The target was a bacterial transposase IS200-like domain-containing protein, with this sequence: MGRSRYKIYEPTHPHFLTCTVLHWLPLFTNQESVQIIIDSLSHLQKNDNMIIFSYVILENHLHLVASSDDISKTMQKFKSYTAYELLKLLEKNNATTLLKQFAFHKKAHRKENTYQIWEEGFHPKLIQGEKMMFEKVNYIHQNPVKRGYIDEAEHWRYSSARDYSGVDGLLEVERLW

The starting design was a 66-residue minibinder: MKKEKKKLEEEIIELFIPVLQFLQDQLPEAEEEGDDKKADELEKMLNILNREFMRFLEEVQEEEEK

All structures, and all verdicts on whether a change helped, hurt or preserved binding, were computed rather than measured.

The first variant, P28→Q + F53→Y, came out ahead in the prediction and became the working design. The starting binder had no reliable placement on the target. Now Q28, in its first helix, rested against the target's H123, while Y53, in its second, lay on target L25 and hydrogen-bonded to Q101. Removing a proline may have steadied the helix, and tyrosine added a hydroxyl, but their contributions could not be separated.

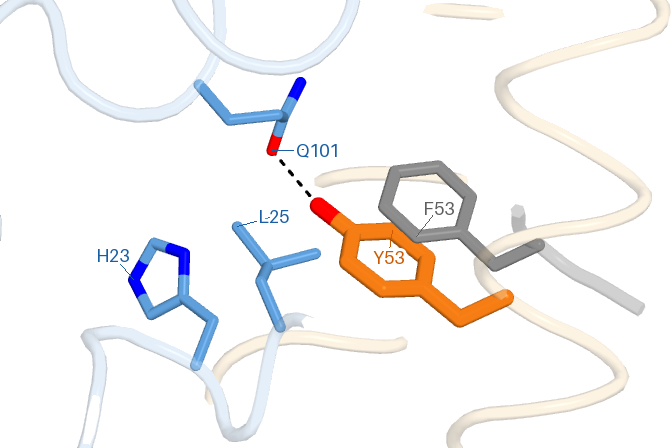
F53→Y is shown with the old side chain in gray, the new one in orange, and target H23, L25 and Q101 in blue. Only one of the repeated predictions is pictured each time, with dashes for its possible hydrogen bonds; the text counts only contacts that most of the models share.

Q28→N + L57→S came out behind. Both side chains became shorter, one where the binder had met target H123, the other where its second helix had leaned on target T97 and Q101. No dependable binding arrangement remained to examine.

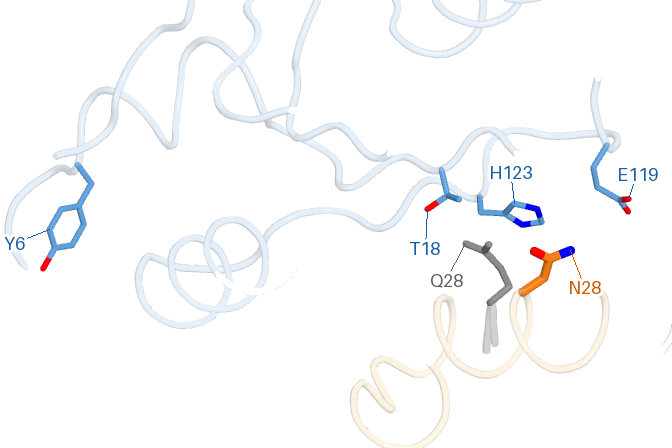
Q28→N is shown near target T18, E119 and H123.

With K44→F + N47→H, both in the second helix, the binder fell behind, and its placement was uncertain. K44 had only grazed target K146, whereas N47 had hydrogen-bonded to target W24 and R147, bonds that a histidine ring may not have reproduced.

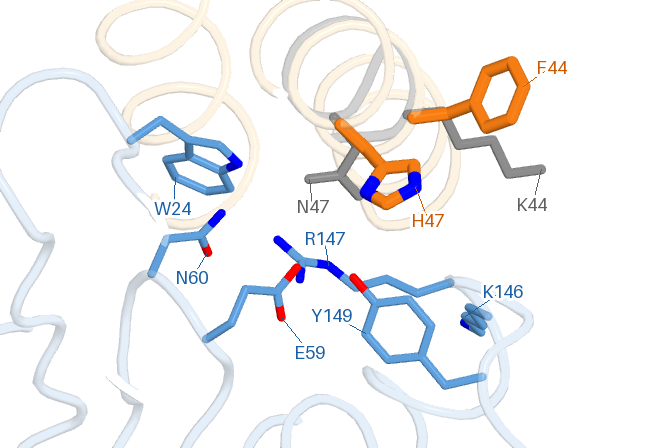
K44→F + N47→H appears with target W24, K146 and R147.

The prediction put Q24→Y + E64→Q behind. In the first helix, tyrosine kept contact with target W24 but traded glutamine's hydrogen bond to target E119 for one to H123. Near the binder's end, removing the charge at 64 reduced a salt bridge with target K100 to a hydrogen bond. Packing against target H23, Y139 and R147 was also lost.

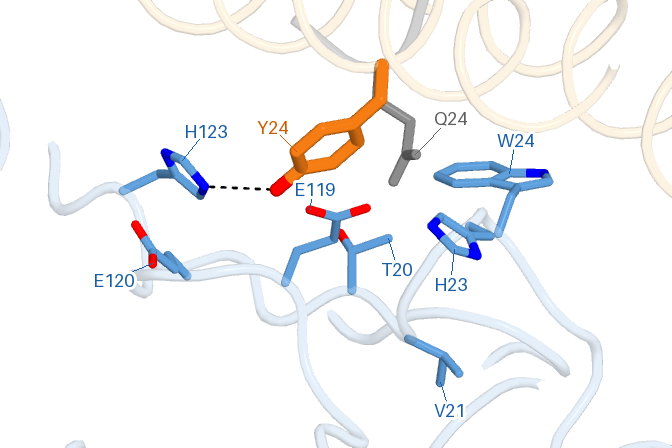
Q24→Y is drawn among target T20, W24, E119 and H123.

I13→L + G34→R came out far behind, with no trustworthy complex. I13, in the first helix, and G34, in the loop, had merely brushed target Q101 and K136, respectively, so the contacts explained little. The turn may have needed glycine's flexibility.

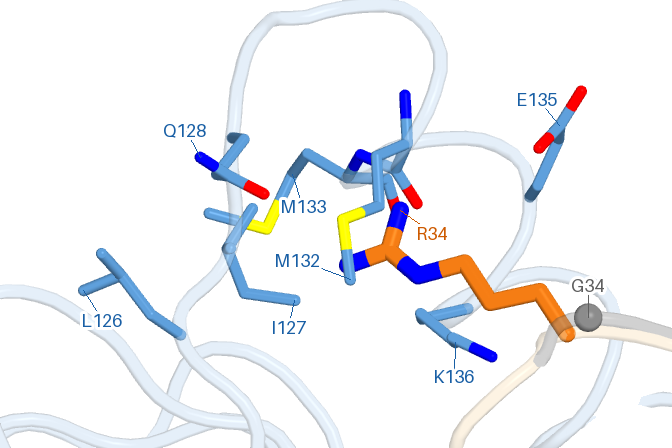
G34→R is laid onto the earlier design's pose, near target M132, E135 and K136.

Next came Q28→Y + L46→V, which finished behind. Q28 had touched target H123, and L46, in the second helix, had touched target W24. The binder now sat differently, and neither the bulkier tyrosine nor the shorter valine found a lasting partner.

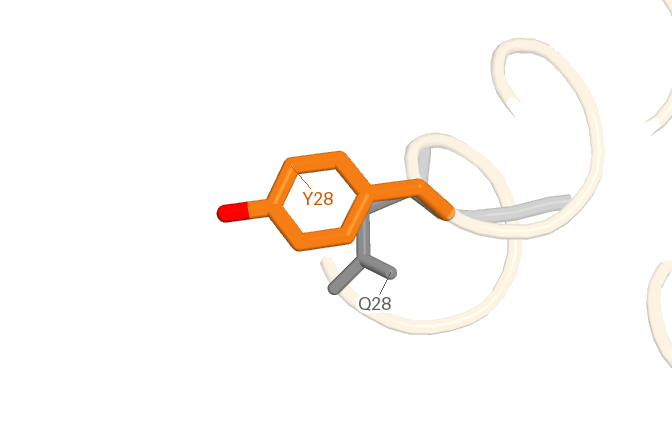
Q28→Y is shown with the old binder laid onto the new pose and no target residue close enough to draw.

Q28→N + Q61→W landed far behind in the prediction. The glutamines had rested on target H123 and T96, and without them the binder could not be placed reliably. Both variants containing N28 had now lost ground, hinting that reach mattered there, though each carried another substitution.

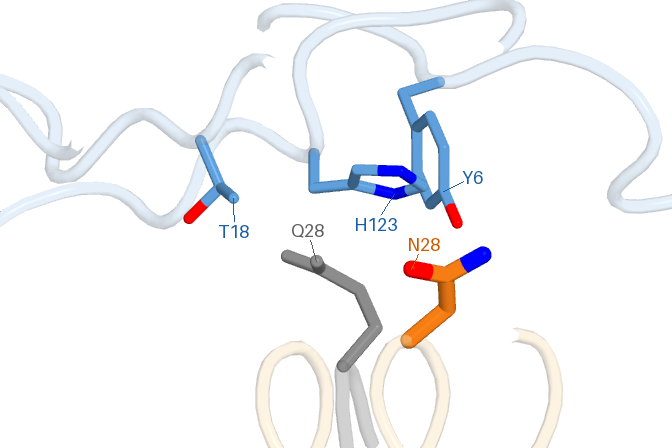
Q28→N appears beside target Y6, T18 and H123.

E32→N came out ahead and was carried into the working design. Late in the first helix, glutamate had only skimmed target R5, Y6, K125 and K136. Asparagine settled against K125 and hydrogen-bonded through its own backbone to K136. Binder Q28 also gained a hydrogen bond to target T18, and binder E31 met target F16. A compact neutral amide apparently fitted better, despite the positive charges nearby.

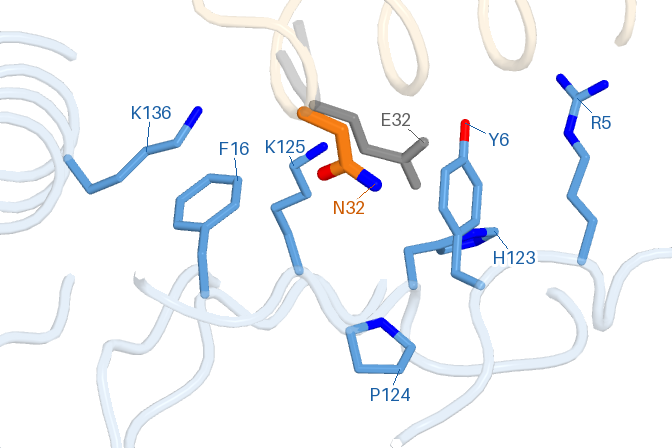
E32→N is shown with target F16, H123, K125 and K136.

Y53→Q + M54→A left the binder far behind. Glutamine made only glancing contact with target L25 and Q101, and alanine gave up methionine's hold on target L25 and P26. Binder Q28 lost its bond to target T18 as well. The greasy patch around L25 probably needed more cover than this pair offered.

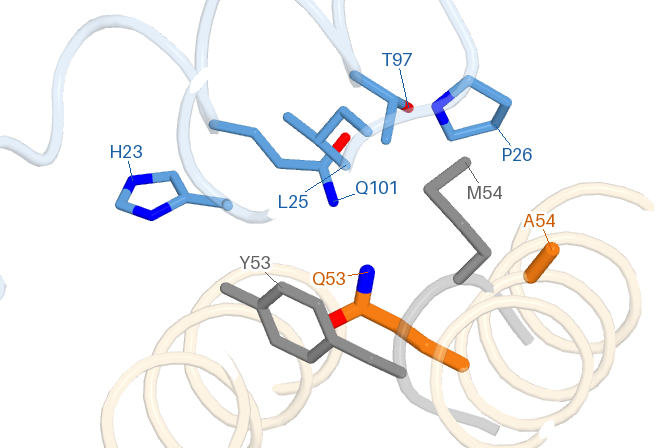
Y53→Q + M54→A is drawn against target L25, P26 and Q101.

E29→D + E33→M came out about level and was not kept. Both positions lay in the first helix, at the margin of the interface: before and after, 29 had no consistent partner and 33 only grazed target K136.

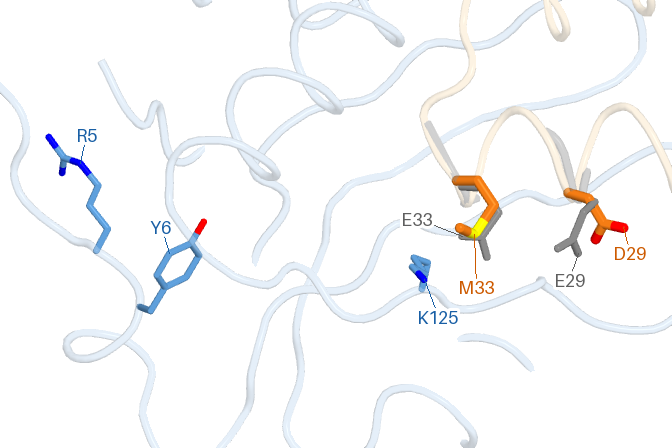
E29→D + E33→M appears near target R5, Y6 and K125.

The variant L27→V + L57→M fell behind. Valine, in the first helix, lost leucine's contact with target W24, while residue 57 moved from target T97 and Q101 to L25, P26 and L98. The binder shifted, pulling its Q28 off target T18 and H123, and new contacts elsewhere evidently did not compensate.

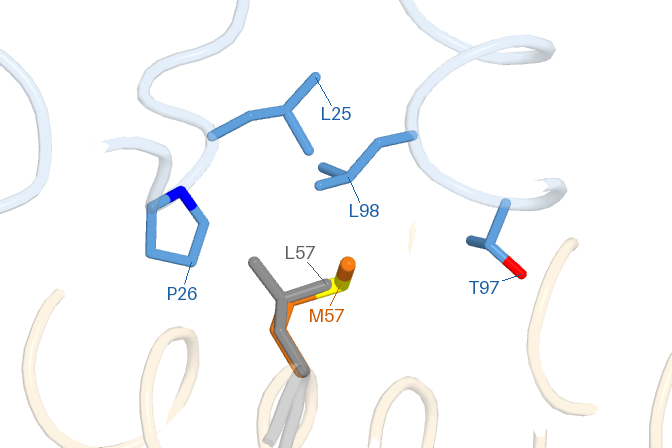
L57→M is shown near target L25, P26, T97 and L98, with the old binder laid onto the new pose.

For I17→Y + N50→S the prediction was roughly even, so the working design stood. In the second helix, serine preserved asparagine's packing on target W24 and its hydrogen bond to that residue's backbone. In the first, tyrosine kept target H23 but lost F104. Binder M54 gained contacts while Q28 lost some, perhaps a balanced exchange.

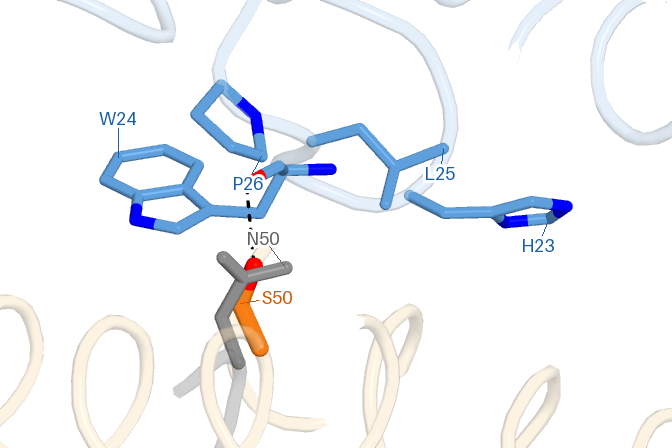
N50→S is drawn beside target H23, W24, L25 and P26.

D36→Y + M54→S also came out level and was set aside. Early in the second helix, tyrosine retained aspartate's contact with target Y139, added packing on E135 and hydrogen-bonded to K136. Serine, however, scarcely reached target L25 and P26, which methionine had covered. A gain may have cancelled a loss.

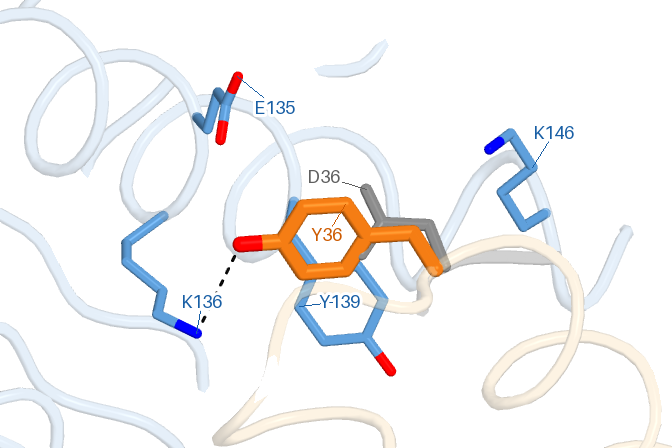
D36→Y appears with target E135, K136 and Y139.

E43→M + L57→V came out far behind. From the second helix, E43 had lain against target W24, hydrogen-bonded to N143 and formed a salt bridge with R147. Uncharged methionine kept only packing on R147. Valine at 57 met target P26 instead of T97 and Q101, so either substitution could have been costly.

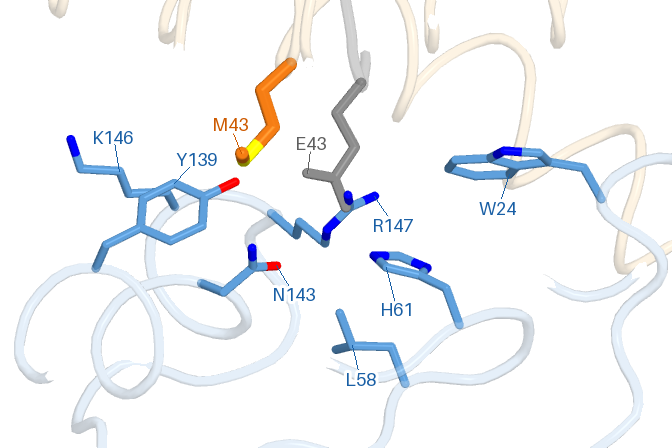
E43→M is shown among target W24, N143 and R147.

The prediction placed Q21→Y + Y53→S far behind. In the first helix, tyrosine replaced a faint contact with packing and hydrogen bonds to target H23 and E119. But serine at 53 let go of target L25 and Q101, and binder Q24 and Q28 lost hydrogen bonds. Both variants that removed Y53 had fared very poorly, suggesting that its ring mattered.

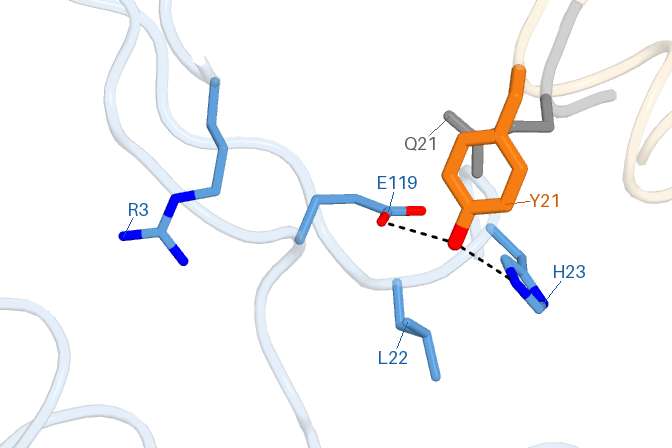
Q21→Y is drawn near target H23 and E119.

I17→L came out behind. Leucine stayed on target H23 but lost isoleucine's contact with F104. The earlier variant containing Y17 had lost that contact too and stayed level, so this loss was an incomplete explanation.

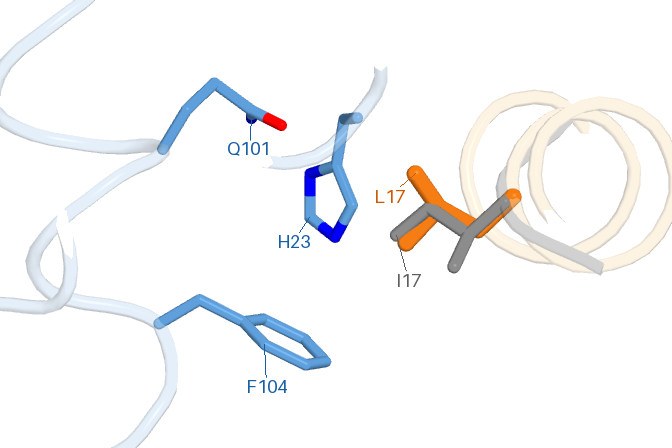
I17→L appears beside target H23, Q101 and F104.

Q24→R + D36→Y came out ahead in the prediction, and both substitutions were kept. Like glutamine, arginine lay against target W24, but it formed a salt bridge with E119 where there had been a hydrogen bond, and it also bonded to T20. Y36 again added target E135 and K136 to its contact with Y139. Binder Q21 gained a hydrogen bond to target E119, although binder D25 came close to that like charge. A long cation plausibly suited this acidic spot, but neither substitution was tested alone.

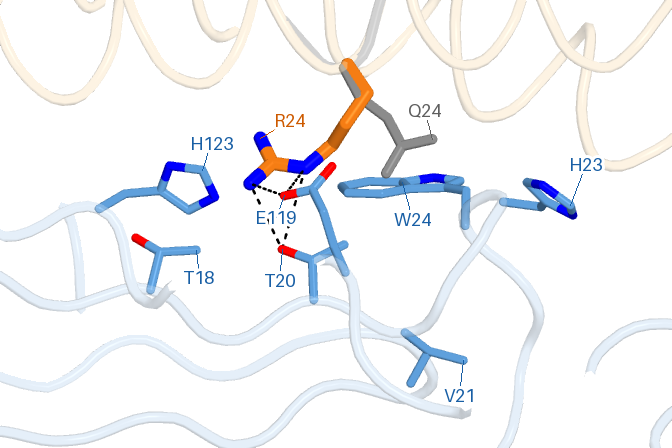
Q24→R is shown with target T20, W24 and E119.

That variant was the best overall, far ahead of the start in the prediction. It carried Q24→R + P28→Q + E32→N + D36→Y + F53→Y: MKKEKKKLEEEIIELFIPVLQFLRDQLQEAENEGDYKKADELEKMLNILNREYMRFLEEVQEEEEK

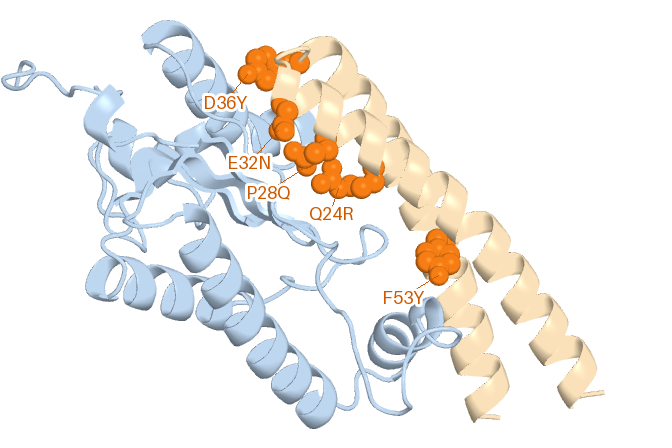
The final complex is shown with the target in pale blue, the binder in pale orange, and side chains that differ from the start as orange spheres.

The predictions favored a binder that surrounded the target's W24 from both helices, with leucines at 27 and 46 and small hydrogen-bonding side chains at 47 and 50. Complementary charges flanked that center: binder R24 met target E119, and binder E43 met target R147. Farther along, binder Y53, M54 and L57 covered target L25, P26, T97 and Q101, and binder E64 paired with target K100. Toward the binder's loop, the favored residues were glutamine at 28 for target T18 and H123, asparagine at 32 for target K125 and K136, and tyrosine at 36 for target E135 and Y139. Of the gains, only N32 was demonstrated alone.

The predictions disfavored variants that shortened the binder's interface leucines, removed the ring at 53, neutralized E43 or E64, or replaced Q28, G34 or N47, though all of that evidence came from paired substitutions. Even the mild exchange of isoleucine for leucine at 17 weakened predicted binding.